A minibinder on the helical face of a YjgF-family lipoprotein

The surface our binder covers is a patch of helices and neighboring loops on a YjgF-family lipoprotein, where aromatic side chains lie among charged ones. The binder has 75 residues and meets this patch with its strands and a connecting loop.

Here is the target: MSELIRKNYSELGQVKGPYVHAVRHNETLYISGLTAFGTTSQGKCISEQAEEIFRQFHCIASAEKTALSALIKVTIFVTSLEDIDQLRVVLFRHFGENLPASSLVQVTQLFSTEINIEIEAMLALNLE

And here is the starting binder: SAVAQDPNYRLVEELFAPLKDRNGDDGPDVAIKVYKQRKTDRAVLVLWNFDTLEEEELDITLAEAEAIVAAILAQ

A model of the two together, with the target as the first chain:
């Protein structure tokens, strides 16, 4: 019997919208789009916002007793492509040799004008 | 880090944790990866510090790297 397990992570703060941080179905964790909103990286450059998002992904993976090497797929939403080379440095740092499936797309605007990147992800569980 | 793309090295350990200071309080969050050099007892421990946004590398033995990882996990 497959069931949905809805999860929030205290390390990421309270969710203030119509979503949870993640939903587990079978051995896959579906992670909501994360941003730097409400953090000290809000309003900073896209690379610093991306670092904060990856800190949050690391928190989730650690709580699930796994690591970002288990990322299956990410979808990256940006409001500008001007700093894409700097963003790619951040992506390679955190993915390392275990590159996920990926889309990167530009959108007109995210939740706030101070938010320039949002990343959602799927994470594999119980790989060991 | 250049070791992540070097075929003579293999990722053998990953963790994410806050580092504790001398008073037992949480310091920076860090992401740690350990890359073992093939055919030797050497390793490179790579640490990303989320407060400073800086990377540190330690060229040490695998045994030393695993002891550091175990100590962090035990805190």
């Amino acid at each position: 019997m497959s069931e949905l397990i809805r999860k929030n992570y205290s390390e990421l703060g309270q969710v203030k919208g119509p979503y949870v941080h993640a939903v587990r179905h079978n051995e896959t964790l579906y992670i909501s789009g994360l941003t730097a909103f409400g953090t000290t990286s809000q309003g900073k450059c896209i690379s610093e916002q991306a670092e904060e998002i990856f800190r949050q992904f690391h928190c989730i993976a650690s709580a699930e007793k796994t690591a970002l090497s288990a990322l299956i797929k990410v979808t990256i939403f940006v409001t500008s492509l001007e700093d894409i080379d700097q963003l790619r440095v951040v992506l390679f740092r955190h993915f390392g040799e275990n590159l996920p499936a990926s889309s990167l797309v530009q959108v007109t605007q995210l939740f706030s004008t101070e938010i320039n990147i949002e990343i959602e992800a799927m994470l594999a569980l119980n790989l060991e | 880090s250049a070791v992540a793309q070097d075929p003579n090295y293999r990722l053998v350990e990953e963790l994410f944790a806050p580092l504790k200071d001398r008073n037992g309080d949480d310091g920076p969050d860090v992401a740690i990866k350990v890359y073992k050099q093939r055919k030797t007892d050497r390793a490179v421990l790579v640490l990303w510090n989320f407060d400073t946004l800086e990377e540190e590398e330690l060229d040490i033995t695998l045994a030393e790297a695993e002891a550091i990882v175990a100590a962090i996990l035990a805190q």

All structures here are modelled, so every effect on binding is a prediction, not a measurement.

On the binder's first strand, F16 lies against target R55, H58, C59 and S62, while E14 reaches target A67 and S69. On the second, D29 forms a salt bridge with target R55, and A31 touches target H58. Binder W48 on the third strand, F50 in the following loop and L53 on the fourth strand complete the main footprint. We compare each mutant with the parent sequence, meaning the best design so far.

1. We begin with L11M+A31L+F50Y, which the calculation strongly disfavors. In the parent sequence, binder F50 nestles among target F54, R55, H58 and H94, A31 touches that same H58, and L11 only grazes target E97 and N98. The mutant cannot be placed reliably. Extra bulk around the target's H58 could be responsible, but the mutations cannot be separated.

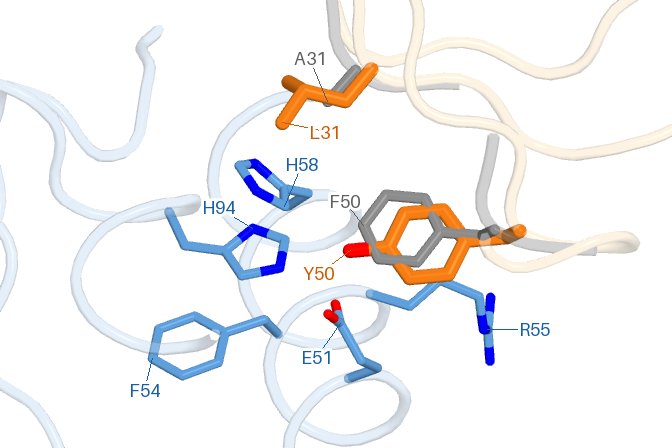
Binder F50Y and A31L near target F54, R55, H58 and H94, with old side chains gray, new ones orange and target residues blue. Only one of the repeated predictions is pictured each time, with dashes for its possible hydrogen bonds; only those that persist from model to model count as bonds in the text.

2. Next comes E14D, and it ranks lower. The shorter acid still touches target A67 but loses the hydrogen bond to target S69. The charge is unchanged, so reduced reach may be the cost in this setting. We keep the starting sequence.

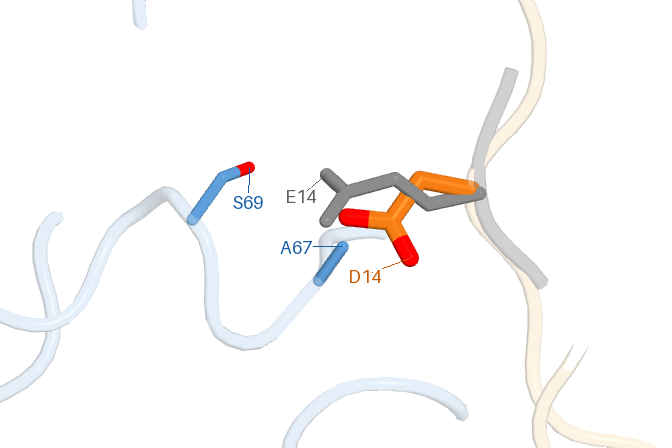
Binder E14D beside target A67 and S69.

3. With F16L+D29E+K33H, the modelled interface deteriorates sharply. Leucine removes the ring lying against the target helix, glutamate lengthens the acid paired with target R55, and histidine replaces a second-strand lysine that skims target R93 through G96. No dependable arrangement emerges to tell us which matters most.

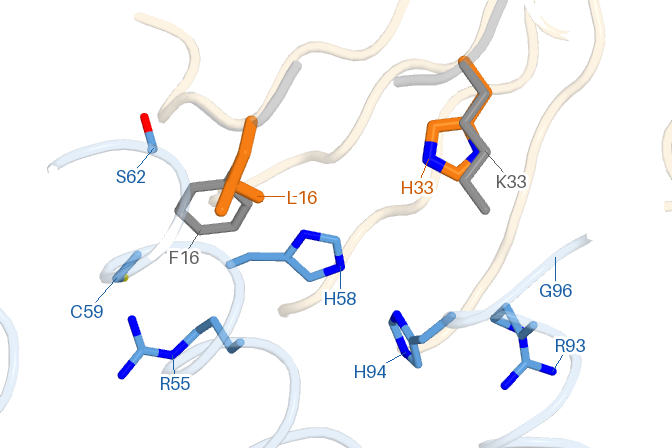
Binder F16L and K33H, laid onto the parent's pose, near target R55, H58, R93 and H94.

4. F16Y+W48Y+I60V is expected to hurt considerably. Binder Y48 preserves tryptophan's hydrogen bond to target E51 and its contact with R93, and also reaches target H94. Binder Y16 stays against target H58, C59 and S62 but leaves R55, while position 60, on the fourth strand, has no lasting contact either way. These modest shifts do not readily explain so large a drop.

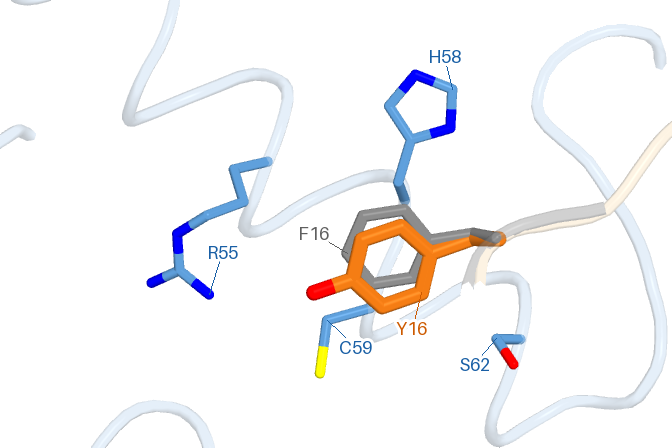
Binder F16Y against target R55, H58, C59 and S62.

5. Now take F50S alone: it ranks far lower. Serine is too small and polar to replace a ring among target F54, R55, H58 and H94, and the binder no longer has a convincing placement. We can infer that filling this site helps anchor the complex.

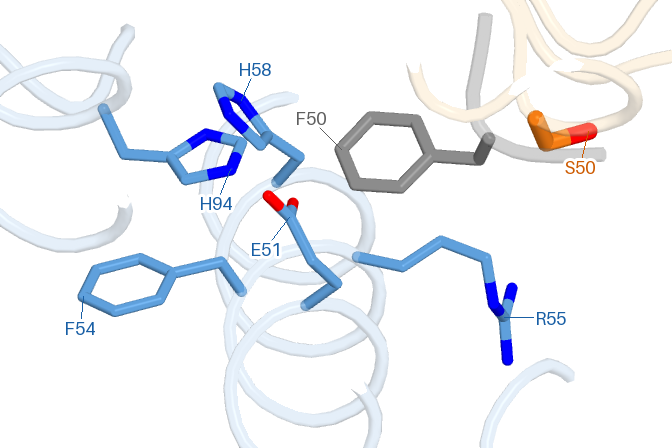
Binder F50S, laid onto the parent's pose, among target F54, R55, H58 and H94.

6. The calculation heavily disfavors F16M+Q37N+E56T, and the binder's position becomes uncertain. Its Q37 and E56, on the second and fourth strands, have no regular target partners in the parent sequence. Suspicion therefore falls on the loss of the ring beside target H58 and C59, although this mutant does not isolate it.

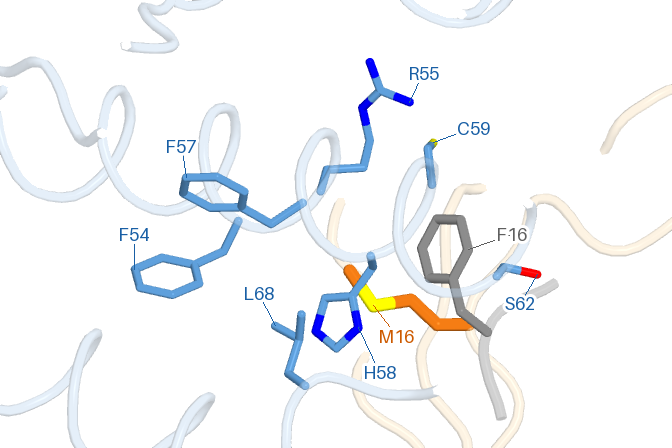
Binder F16M, superimposed on the parent's pose, with target residues including R55, H58, C59 and S62.

7. For D29Y, the ranking is much lower. The binder's aspartate offers a negative charge to target R55, whereas tyrosine is neutral and much larger. No trustworthy complex results, plausibly because the salt bridge is gone, the ring is hard to accommodate, or both.

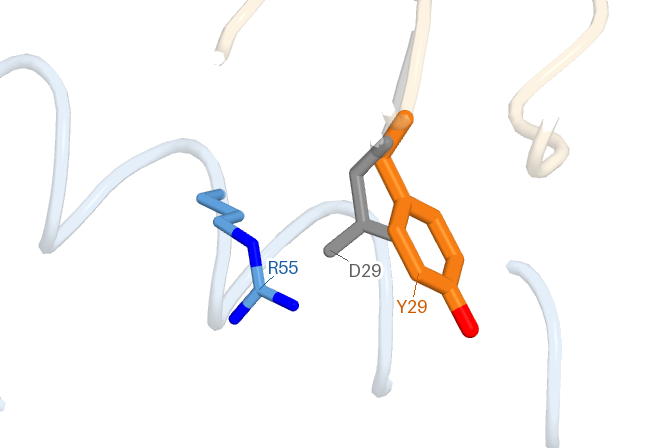
Binder D29Y beside target R55.

8. What about F50W? It is expected to hurt greatly. Tryptophan keeps the loop position aromatic, yet the binder finds no reliable seat against target F54, R55, H58 and H94. Taken with the serine mutant, this suggests a site that suits phenylalanine's particular size and shape.

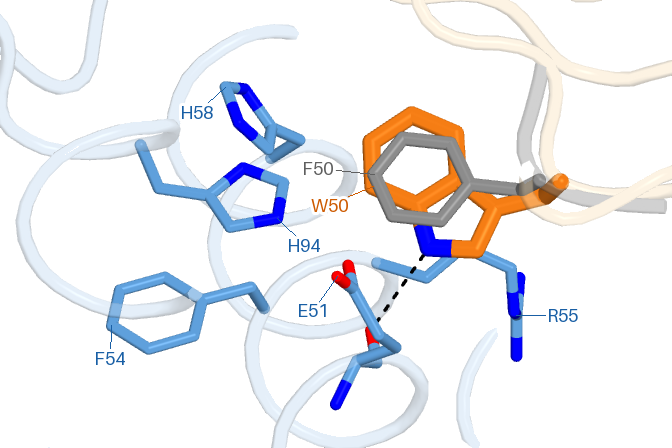
Binder F50W among target E51, F54, R55, H58 and H94.

9. Under F16N+D29Q+F50E, the modelled interface deteriorates severely. All three original binder residues touch target R55. The mutant makes both ring positions polar and neutralizes the salt-bridging acid, and its placement is unresolved. The new glutamate apparently cannot compensate for what is removed.

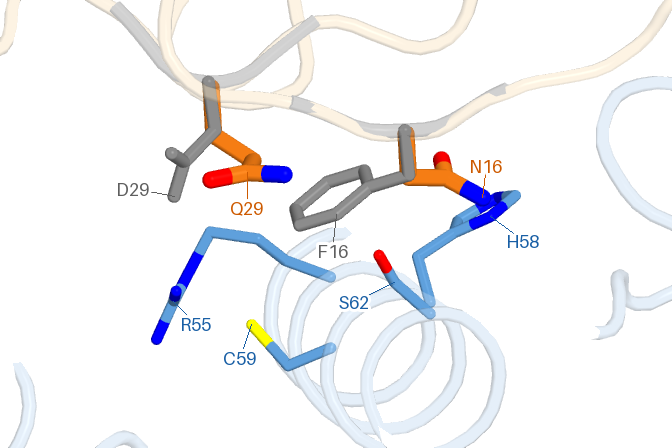
Binder F16N and D29Q, laid onto the parent's pose, near target R55, H58, C59 and S62.

10. F16M by itself is strongly disfavored by the calculation. The fit against target R55, H58, C59 and S62 gives way to an uncertain complex, so this mutation is enough to reproduce the outcome of mutant 6. Methionine is hydrophobic but flexible, which suggests that the flat, rigid ring matters.

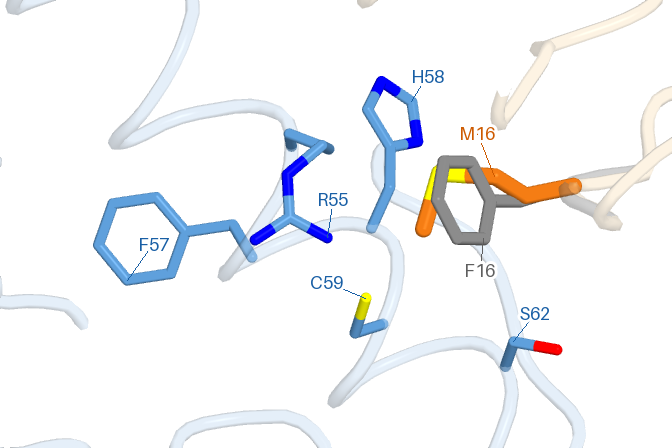
Binder F16M, overlaid on the parent's pose, beside target R55, F57, H58, C59 and S62.

11. We turn to E14T+W48K+F50Q, which ranks far lower. Threonine shortens the side chain reaching target S69, lysine puts a positive charge where tryptophan meets target E51 and R93, and glutamine removes the loop's ring. Without a credible placement we cannot divide the blame, though binder position 50 is already sensitive on its own.

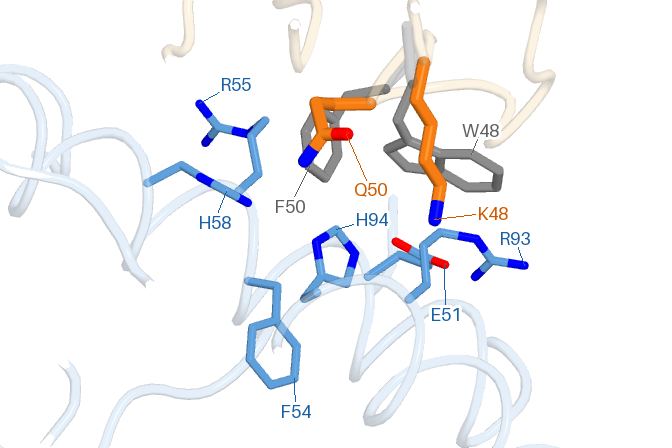
Binder F50Q and W48K, laid onto the parent's pose, near target E51, F54, R93 and H94.

12. L15R+F16Y+W48Y is expected to hurt badly. Binder L15 makes no consistent target contact, while F16 and W48 both rest on the target's helices. The two tyrosines repeat those of mutant 4, now with a new charge on the first strand, and this time the complex is too uncertain for us to read its contacts.

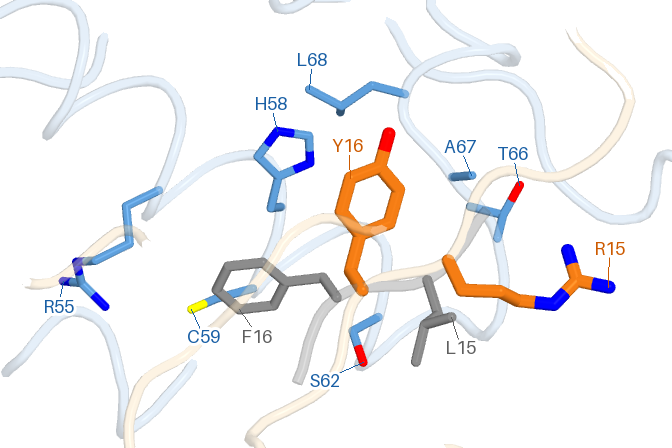
Binder F16Y and L15R near target R55, H58, S62 and A67.

13. On its own, F16Y ranks much lower. Tyrosine retains contact with target R55, H58, C59 and S62, and gains a hydrogen bond to R55, though the backbone hydrogen bond to S62 disappears. The contacts offer no clear explanation; perhaps the hydroxyl is costly to accommodate against the helix. Our parent sequence is still the starting one.

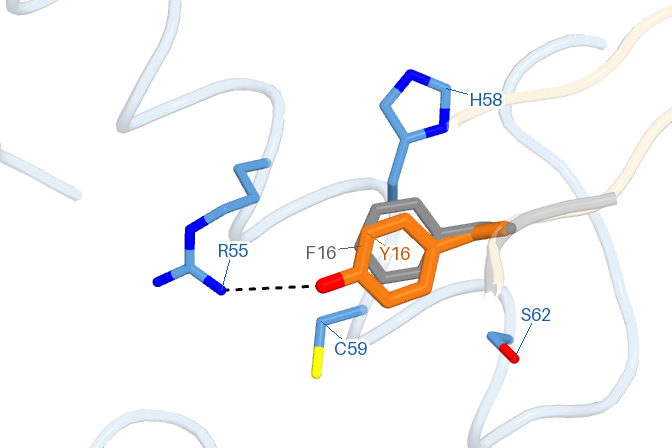
Binder F16Y alongside target R55, H58, C59 and S62.

14. With L11N+E14D+D25G, the modelled interface improves. Where leucine only brushes the target loop, binder N11 rests against target E97, makes a backbone hydrogen bond to it, and hydrogen-bonds to target N98. Binder D14 holds both target A67 and the bond to S69, while G25 sits in a loop without a regular partner. Elsewhere, binder A4 gains target G96 and binder W48 gains target H94, as F16 loosens against target S62. An amide suited to a polar loop is an attractive explanation, especially as E14D alone ranks lower, but it is not isolated. All three mutations go forward.

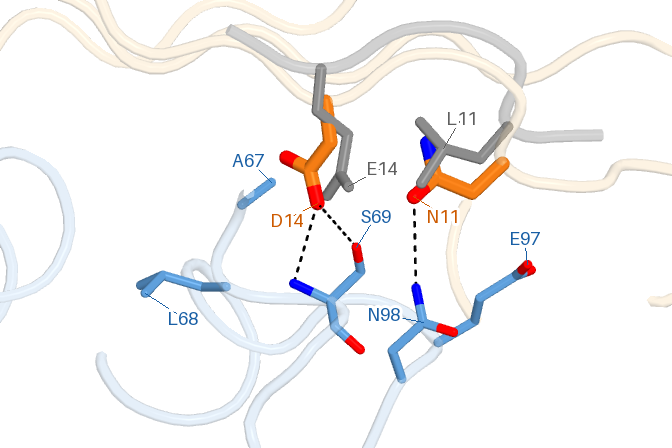
Binder E14D and L11N with target A67, S69, E97 and N98.

15. On this new parent sequence, L15A leaves the ranking about level. Neither side chain engages the target in a sustained way, so this first-strand position seems not to need its bulk. We retain leucine.

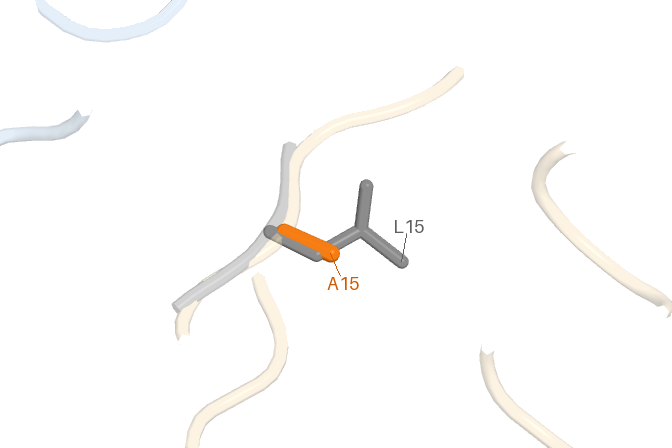
Binder L15A, with no target residue close enough to be drawn.

16. The combination A31N+Q37N+T52A is favored by the calculation. Binder N31 touches target H58 as alanine does, now offering a polar amide, while strand position 37 and loop position 52 remain without steady partners. Binder D14 actually loses its hydrogen bond to target S69, so that bond appears dispensable here. The contacts do not explain the gain, and all three mutations join the parent sequence.

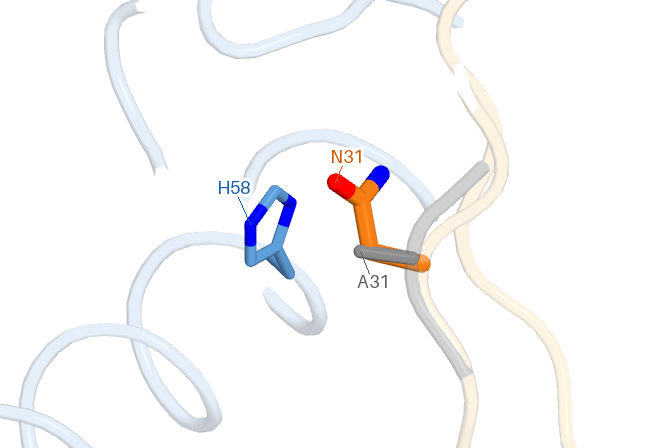
Binder A31N beside target H58.

17. P18K is expected to help. Neither residue makes lasting contact with the target, so the effect is presumably indirect. Proline restricts the backbone and lacks an amide hydrogen, and lysine may suit the binder's first strand better. We carry it forward.

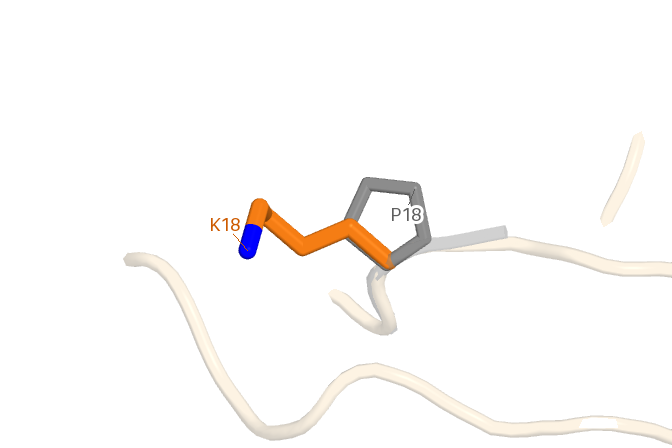
Binder P18K, with no target residue near enough to appear.

18. Q5F+F16Y+N49S ranks lower than the parent sequence. Binder F5, in a loop, turns a glancing contact with target F92 into real packing, and third-strand position 49 stays out of steady contact. Binder Y16 loses target R55, binder W48 loses target H94, and the parent's salt bridge from binder E55 to target R93 breaks. Given mutant 13, tyrosine is the likely liability, and the value of Q5F remains open. None of these is kept.

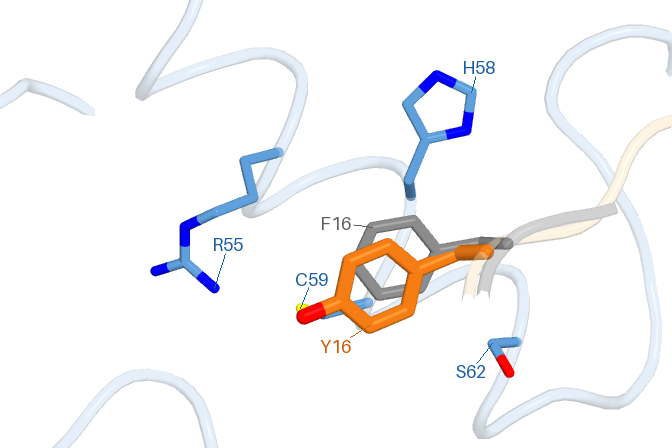
Binder F16Y near target R55, H58, C59 and S62.

19. D14E restores the original glutamate, and the calculation strongly disfavors it. Either acid touches target A67, so the visible changes lie elsewhere: binder K33 gains a hydrogen bond to the backbone of target R93, but binder W48 loses target H94 and binder E55 loses its salt bridge to target R93. The longer side chain may shift how the binder sits. Set beside mutant 2, this suggests that the preferred length depends on the surrounding sequence. Aspartate stays.

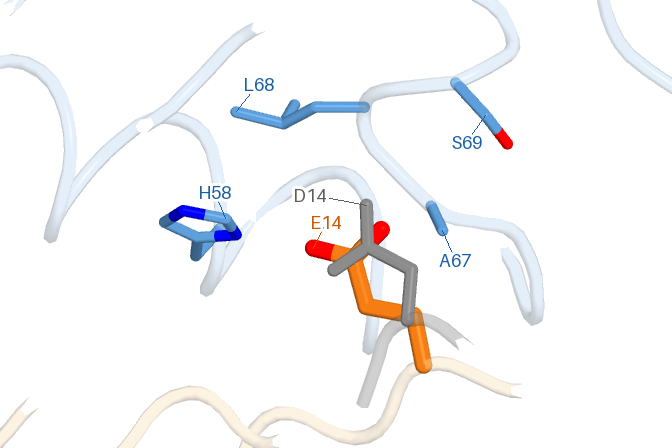
Binder D14E with target H58, A67, L68 and S69.

The best design overall is mutant 17, which carries L11N+E14D+P18K+D25G+A31N+Q37N+T52A. It ranks far higher than the start, and its interface is predicted with confidence.

Its sequence is: SAVAQDPNYRNVEDLFAKLKDRNGGDGPDVNIKVYKNRKTDRAVLVLWNFDALEEEELDITLAEAEAIVAAILAQ

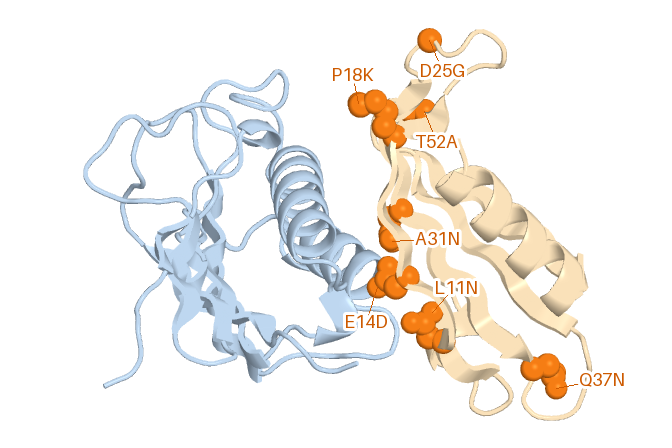
The whole final complex, with the target pale blue, the binder pale orange and side chains that differ from the start as orange spheres.

So what does this target want from a binder? The predictions favor phenylalanine at binder position 16, against target R55, H58, C59 and S62, and again at position 50, among target E51, F54, R55, H58 and H94. Beside them, they favor keeping binder D29 paired with target R55. Binder W48 spans target E51, R93 and H94, although its replacements appear only in combinations. Further support comes from binder L53 against target E48 and E51, binder K33 at target H94, and binder E55 paired with target R93.

Around that core, the predictions favor small polar side chains: binder N11 at target E97 and binder N31 at target H58, each introduced with other mutations, and, in this final background, binder D14 at target A67. They also prefer lysine to proline at binder position 18. They argue against methionine or tyrosine at 16, serine or tryptophan at 50, and tyrosine in place of the acid at 29. On this surface, preserving the fit of the two phenylalanines appears to matter more than adding a hydrogen bond.